Side-chain substitutions in a nanobody against a Bacillus MmcQ/YjbR protein

A glutamate on a β-strand marked the chosen site on the target, an MmcQ/YjbR family DNA-binding protein from Bacillus. Loops and a helix near the C-terminus lay nearby.

Target sequence: MNLVGKYSWLVDSIHSYKGAVCEWKAEWEADRFLIANKMFGMLGHNKEGEEIITLKCRPDQNEEYQNMYSHITPGYYMNKTHWISIQLEHSDAPKEFILSCLKDSYDLVYKALPKKVKIEIEKYPVNDE

Starting nanobody: QVQLVESGGGLVQAGGSLRLSCAVSGRNFGAYSIGWFRQAPGKEREFVAGIEGFLGNTYVADSAKGRFTISRDNAKNSVYLQMDSLKPEDTALYYCAADAGWTGGTGTSTSEYSYWGQGTQVTVSS

This is the structural model for those sequences.
Amino acid sequence: MNLVGKYSWLVDSIHSYKGAVCEWKAEWEADRFLIANKMFGMLGHNKEGEEIITLKCRPDQNEEYQNMYSHITPGYYMNKTHWISIQLEHSDAPKEFILSCLKDSYDLVYKALPKKVKIEIEKYPVNDE
Amino acid sequence: QVQLVESGGGLVQAGGSLRLSCAVSGRNFGAYSIGWFRQAPGKEREFVAGIEGFLGNTYVADSAKGRFTISRDNAKNSVYLQMDSLKPEDTALYYCAADAGWTGGTGTSTSEYSYWGQGTQVTVSS
């Protein structure tokens, strides 16, 4: 089963994020979560083959989160100050916390987008009616 | 995952017109940049026209400027290539391609696109 199907509870949550998409990147063997060409998450495997979600995080929260949960580590192949990786299989981090980290990552990346781009994104429907 | 289905190809006389359609499946259609490429027998796949996700800026290859127009219909999740004043040298298999993240490019390289359709044949007789 691919990771998108296995972790649909995580992947499907981005449907409520304006303009967000999930796109497979064969070169990285990972699914990228993107908003306007900027990555806010990466679903894949670390070097040990563990299933991880890598997310952007505020530097002041990065180390705190790693101390709170043993399955949270510095971002895999990413800037270790701004990114964390969360092991998904048998994780000690609750799903609710992981989902909050995903939303925070989207918000951090969205905030940095040009105003012109944000205006276009805001035209996009987000309701799962 | 995104799937692309081209349609609208066929046989047409030089000077004629065709409209190609690219139906795009998946959520957030507007987030994707869509490019049209073509490949004639024995040649490499080449860029024809593209439309940028969100902002909707369009780009047309020099060989097609003034003759081809790309447009988008968000309600139908479709991109269209209107081809006017067709020439025999426009004969090719036409593909649409999609990507959510053109990285540093203008969308004119095949390597910038993650998803591809199967193509629709356009044949222009003299």
């Amino acid at each position: 089963m691919n990771l998108v199907g296995k972790y649909s509870w995580l992947v499907d949550s981005i449907h409520s994020y304006k303009g967000a998409v999930c796109e497979w990147k064969a070169e990285w063997e990972a699914d990228r979560f993107l908003i306007a060409n900027k990555m806010f998450g990466m679903l894949g495997h670390n070097k040990e083959g563990e299933e991880i979600i890598t997310l952007k995080c505020r530097p002041d929260q990065n180390e705190e989160y790693q101390n709170m949960y043993s399955h949270i580590t510095p971002g895999y192949y990413m800037n270790k100050t701004h990114w964390i990786s969360i092991q998904l299989e048998h994780s000690d981090a609750p799903k609710e916390f992981i989902l909050s980290c995903l939303k925070d990552s989207y918000d951090l990346v969205y905030k940095a987008l040009p105003k012109k781009v944000k205006i276009e994104i805001e035209k996009y429907p987000v309701n799962d009616e | 995952q995104v799937q692309l289905v081209e349609s609208g190809g066929g046989l047409v006389q030089a000077g004629g017109s065709l409209r190609l359609s690219c139906a795009v499946s998946g959520r957030n259609f507007g987030a994707y940049s869509i490019g049209w490429f073509r490949q004639a027998p024995g040649k490499e796949r080449e860029f024809v026209a593209g439309i940028e996700g969100f902002l909707g800026n369009t780009y047309v290859a020099d060989s097609a400027k003034g003759r081809f127009t790309i447009s988008r219909d968000n309600a139908k999740n479709s991109v269209y290539l209107q081809m006017d004043s067709l020439k025999p040298e426009d004969t090719a298999l036409y593909y649409c391609a999609a990507d959510a993240g053109w990285t540093g490019g203008t969308g004119t390289s095949t390597s910038e696109y993650s998803y591809w359709g199967q193509g629709t044949q356009v044949t222009v007789s003299s």

All structures and effects on binding were computed, and none was measured. Residues were numbered sequentially along each chain, without an antibody numbering scheme. Every substitution was in the nanobody, and each variant was compared with the parent sequence, the best design up to that point.

Variant 1. F54E+L55M changed two CDR2 residues. Phe54 had nestled among target Gly19, Ala36, Glu120, Ile121 and Tyr124, while Leu55 lay against target Lys116. The variant was a poorer predicted binder and could not be placed reliably. A carboxylate probably suited this largely nonpolar patch badly, especially beside target Glu120, though the substitutions were not tested separately.

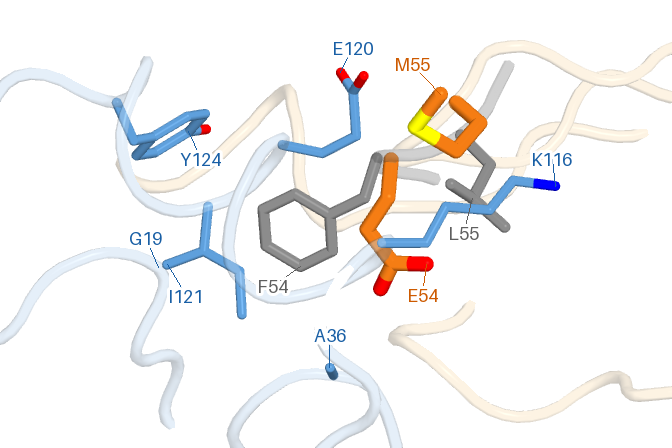
F54E+L55M laid onto the parent's pose near target Lys116, Glu120, Ile121 and Tyr124, with old side chains gray, new ones orange and target residues blue. Dashes in these pictures mark polar contacts in a single prediction; some don't hold up in repeat predictions, and the text doesn't count them.

Variant 2. F29L+F54I+Y115F replaced Phe29 in CDR1, which had no steady contact, Phe54 in its patch, and Tyr115 in CDR3, which rested on target Glu23. By the model, this nanobody was less likely to bind. Its position was uncertain, leaving no contacts to explain the result.

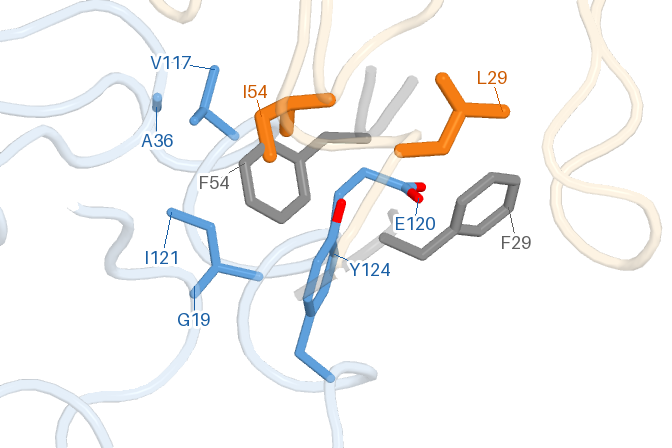
F54I and F29L, with target Ala36, Glu120, Ile121 and Tyr124.

Variant 3. D99S removed a CDR3 carboxylate that sat close to the like charge of target Glu23. The modelled interface improved greatly, and this became the parent sequence. Ser99 only grazed that glutamate, and the backbone of binder Gly101 gained a hydrogen bond to target Arg32. Relief of charge repulsion was the likeliest explanation.

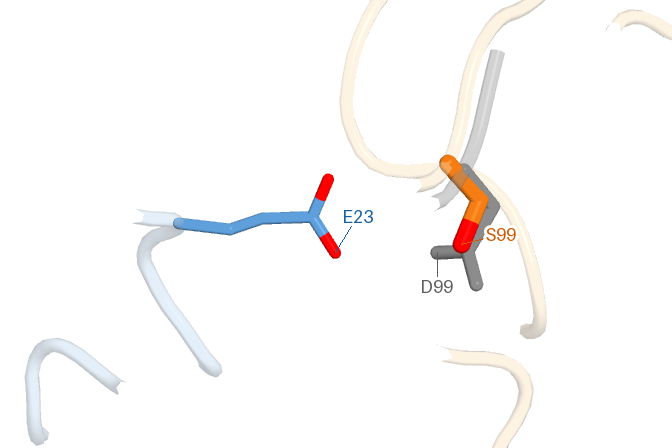
D99S beside target Glu23.

Variant 4. N28G+F54Y+T106E altered all three CDRs. Asn28 had hydrogen-bonded to the backbone of target Ala20 and touched Val21, Phe54 occupied its patch, and Thr106 had no regular partner. Predicted binding was essentially unchanged, so the parent stayed. Tyr54 kept most of the ring's contacts and hydrogen-bonded to the target Gly19 backbone, the Gly28 backbone bonded to target Asp128, and Glu106 remained free. Gains and losses may have cancelled.

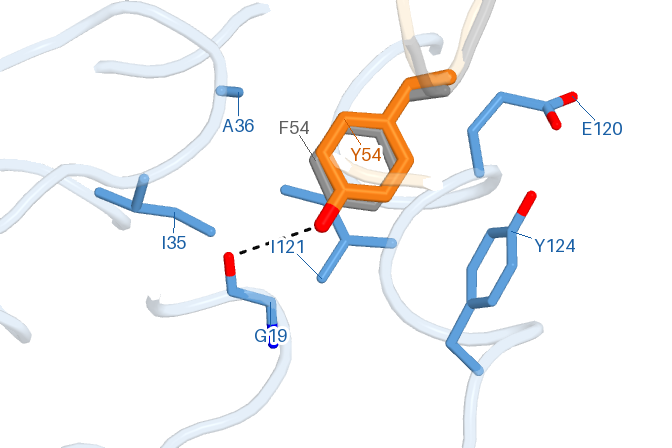
F54Y among target Gly19, Ala36, Ile121 and Tyr124.

Variant 5. F29N put a polar amide in place of a ring with no lasting target contact. The modelled interface deteriorated. Asn29 found no partner either, and although binder Thr103 reached target Asn37, contacts elsewhere with target Val21, Glu23 and Arg32 were lost. Phe29 may have supported the shape of CDR1 from within.

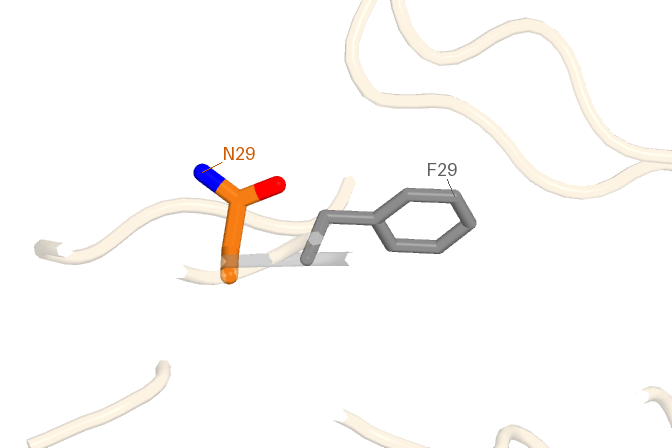
F29N, with no target residue close enough to be drawn.

Variant 6. L55I+G101A+Y113L replaced Leu55, which touched target Lys116 and Val117, Gly101, whose backbone bonded to target Arg32, and Tyr113, which had no steady contact. The result was a better predicted binder, and all three were carried forward. Ile55 stayed on Lys116 and Leu113 remained free. Binder Ala100 and Ala101 now met target Leu34, and Ser99 hydrogen-bonded to target Glu23. The backbone of Ala100 bonded to that of target Asn37, while the bonds from binder Gly101 and Trp102 disappeared. The added methyl may have seated CDR3 more snugly, but its share was not isolated.

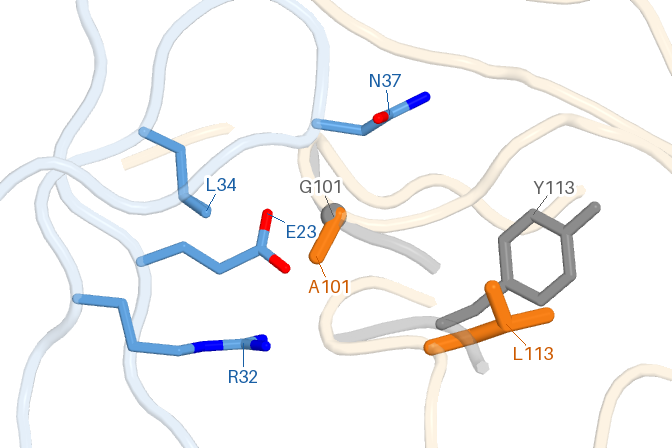
G101A and Y113L, with target Glu23, Arg32, Leu34 and Asn37.

Variant 7. F54I, this time alone, removed the ring that spanned the target from Gly19 and Ala36 to Tyr124. The model judged binding less likely. Ile54 retained only target Glu120 and Ile121, suggesting that a branched aliphatic chain lacked the reach and flat face to cover the patch.

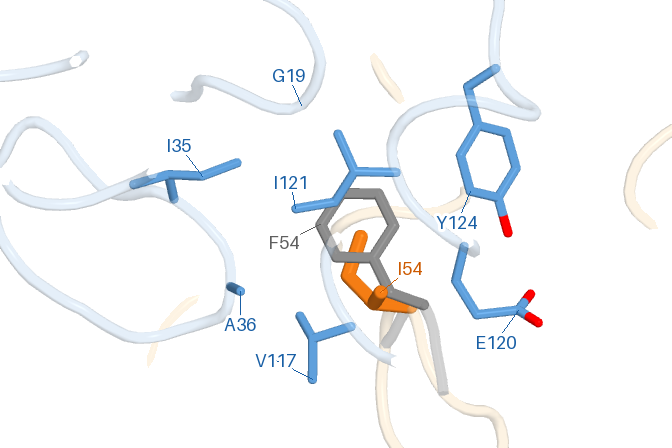
F54I facing target Gly19, Ala36, Glu120, Ile121 and Tyr124.

Variant 8. N28L+G30I made CDR1 more hydrophobic. Asn28 had engaged target Ala20 and Val21, whereas Gly30 merely brushed target Tyr124. The modelled interface improved, and the pair entered the parent sequence. Leu28 lay against target Gly19 and Val21, Ile30 leaned on Tyr124, and binder Arg27 gained hydrogen bonds to the backbone of target His15 and Ala20. Together these probably more than repaid the lost asparagine bond.

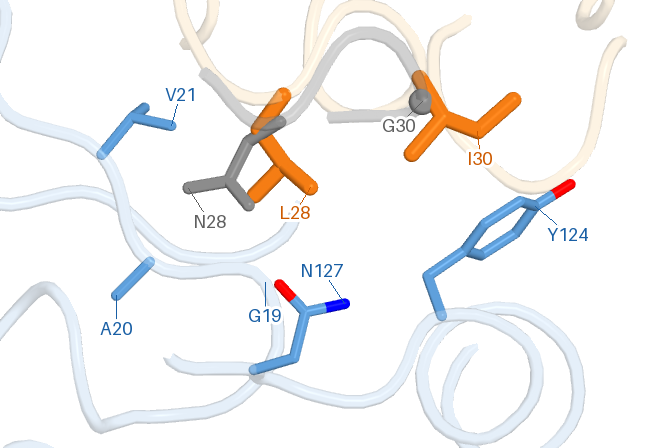
N28L+G30I near target Gly19, Ala20, Val21 and Tyr124.

Variant 9. A31P+Y32F+S99Y changed Ala31, lightly touching target Gly19 and Val21, Tyr32, resting on target Val21, and Ser99, bonded to target Glu23. This was a much poorer predicted binder, for which no dependable binding mode emerged. Proline could have distorted CDR1, or tyrosine could have crowded the glutamate.

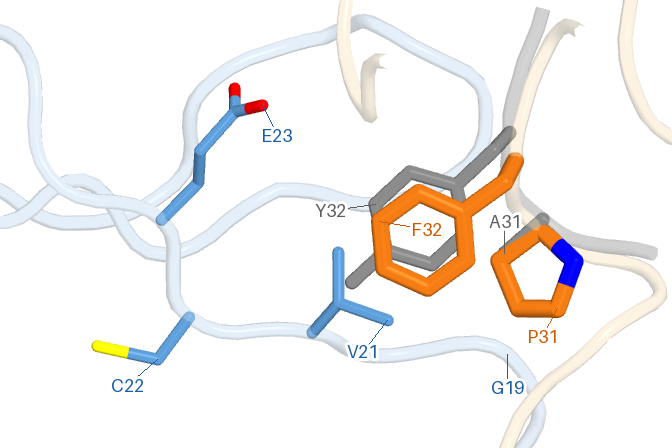
A31P and Y32F near target Gly19, Val21 and Glu23.

Variant 10. L28E+E52D+S99T replaced Leu28 on target Gly19 and Val21, Glu52 at the fringe of target Asn37, and Ser99 at target Glu23. The modelled interface deteriorated sharply. Thr99 preserved the hydrogen bond, but Glu28 lost Gly19, Asp52 had no stable partner, and binder Phe54 slipped off target Tyr124. Placing a charge against Val21 was one plausible cost.

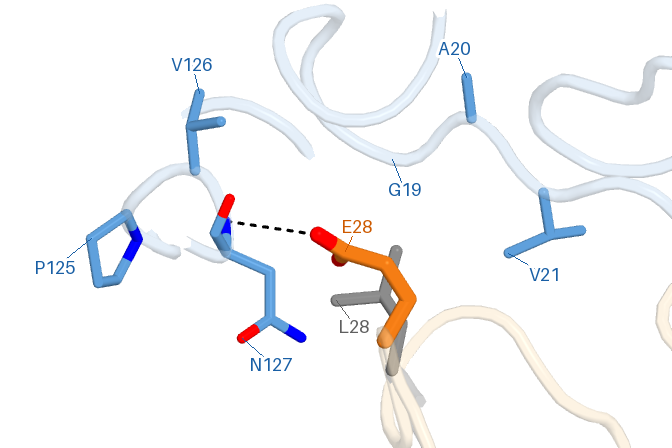
L28E near target Gly19, Ala20 and Val21.

Variant 11. I30V shortened the side chain leaning on target Tyr124 by one carbon. By the model, the variant was about as likely to bind, and Ile30 was kept. Val30 still reached the ring, so the extra carbon appeared dispensable.

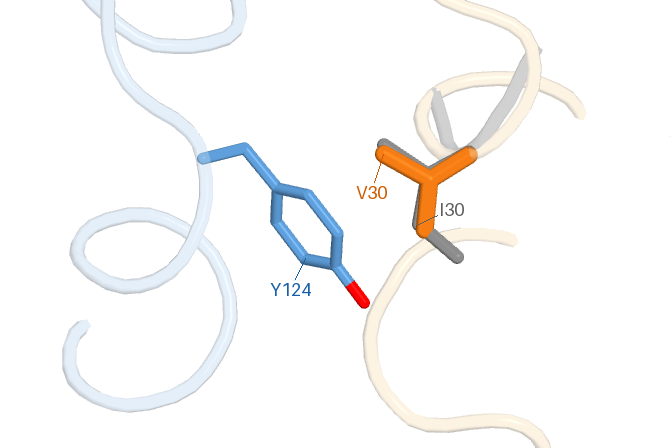
I30V beside target Tyr124.

Variant 12. L28F+Y32K+S114F replaced Leu28 and Tyr32, both on target Val21, and Ser114, which hydrogen-bonded to target Glu23 and the Trp24 backbone. Binding became far less likely in the model. Phe28 touched target Val21 and Asn127, Lys32 hardly reached Glu23, and Phe114 kept its neighbors without bonding to them. Binder Arg27 also lost both backbone bonds. These losses apparently outweighed a new salt bridge between binder Glu112 and target Arg32.

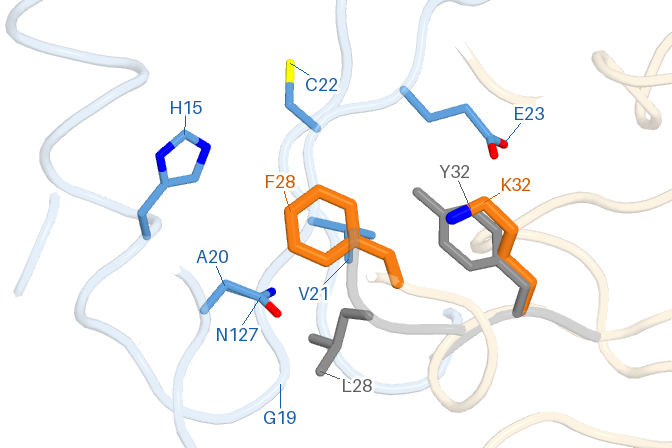
L28F and Y32K near target His15, Val21, Glu23 and Asn127.

Variant 13. L28G+I30G+F54Y stripped the side chains covering target Gly19, Val21 and Tyr124 from CDR1 and added a hydroxyl to the CDR2 ring. A poorer predicted binder resulted. The glycines scarcely touched the target, while Tyr54 again bonded to the Gly19 backbone. Since tyrosine had been tolerated in variant 4, lost CDR1 packing was the likelier cause.

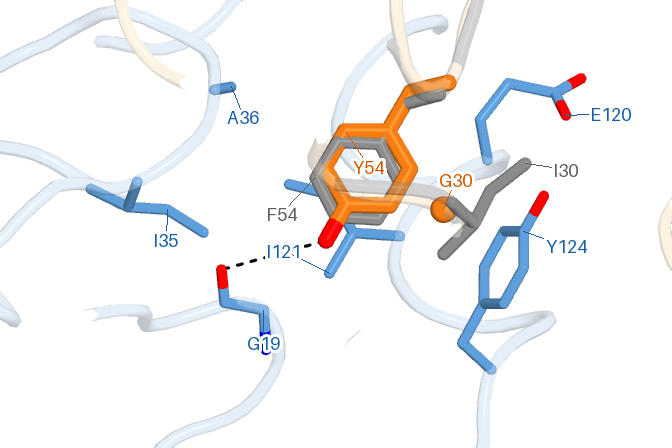
F54Y and I30G, with target Gly19, Ala36, Ile121 and Tyr124.

Variant 14. R27K+S111A+Y115T changed Arg27, bonded to the backbone of target His15 and Ala20, Ser111, just touching target Glu27, and Tyr115, lying on target Glu23. The modelled interface deteriorated. Ala111 kept its faint contact, but Lys27 and Thr115 both disengaged, and binder Ser114 lost its bond to target Trp24. Lysine presumably could not reproduce the several hydrogen-bond donors of arginine, though the missing ring may have mattered too.

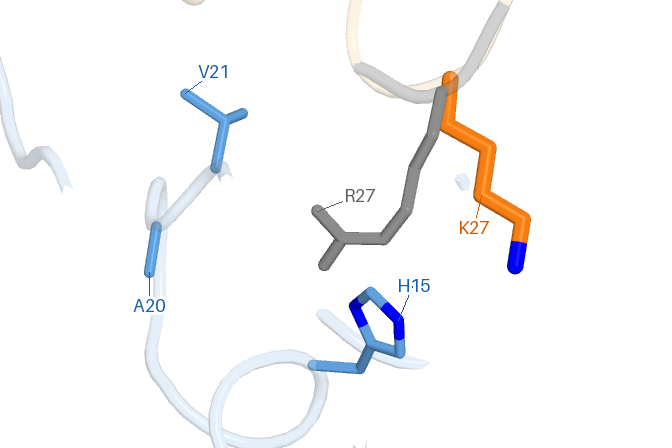
R27K near target His15, Ala20 and Val21.

Variant 15. L28F+A100T+Y115W enlarged Leu28 on target Gly19 and Val21, Ala100 among target Glu23, Leu34 and Asn37, and Tyr115 on target Glu23. The variant was much less likely to bind, by the model, and its placement was unreliable. Crowding, particularly at the closely surrounded position 100, was a possible cause.

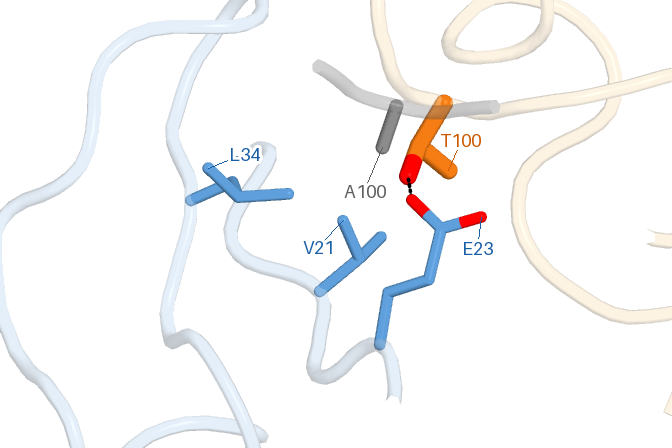
A100T among target Val21, Glu23 and Leu34.

The best design was variant 8, carrying N28L+G30I+L55I+D99S+G101A+Y113L. It was a far better predicted binder than the starting nanobody, with a confidently modelled interface.

Final nanobody: QVQLVESGGGLVQAGGSLRLSCAVSGRLFIAYSIGWFRQAPGKEREFVAGIEGFIGNTYVADSAKGRFTISRDNAKNSVYLQMDSLKPEDTALYYCAASAAWTGGTGTSTSELSYWGQGTQVTVSS

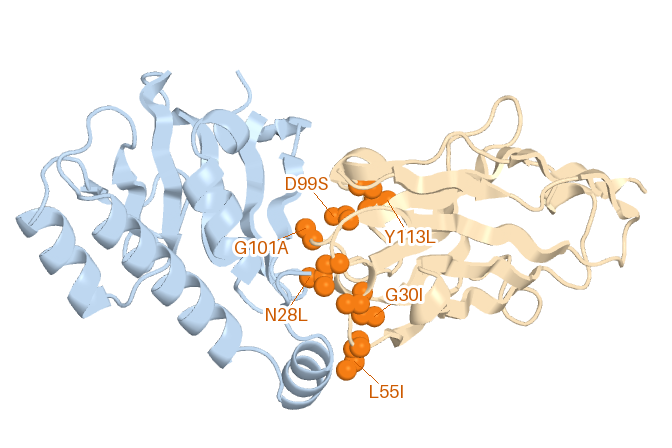
The final complex, with the target pale blue, the nanobody pale orange and side chains that differ from the start as orange spheres.

The predictions favored a binder that met target Glu23 with neutral partners: serines at 99 and 114 for hydrogen bonds, and Tyr115 for packing. Alanines at 100 and 101 fitted against target Leu34. The patch around target Ala36, Ile121 and Tyr124 called for an aromatic ring at 54, with isoleucine or valine at 30 also covering Tyr124. Binder Leu28 and Tyr32 suited target Val21, and Arg27 suited the backbone of target His15 and Ala20.

The clearest things to avoid, by the model, were aspartate at 99, isoleucine at 54 and asparagine at 29. Acids at 28 or 54 and bulkier residues at 28, 99, 100 or 114 also accompanied poorer predictions, although only in combination with other substitutions.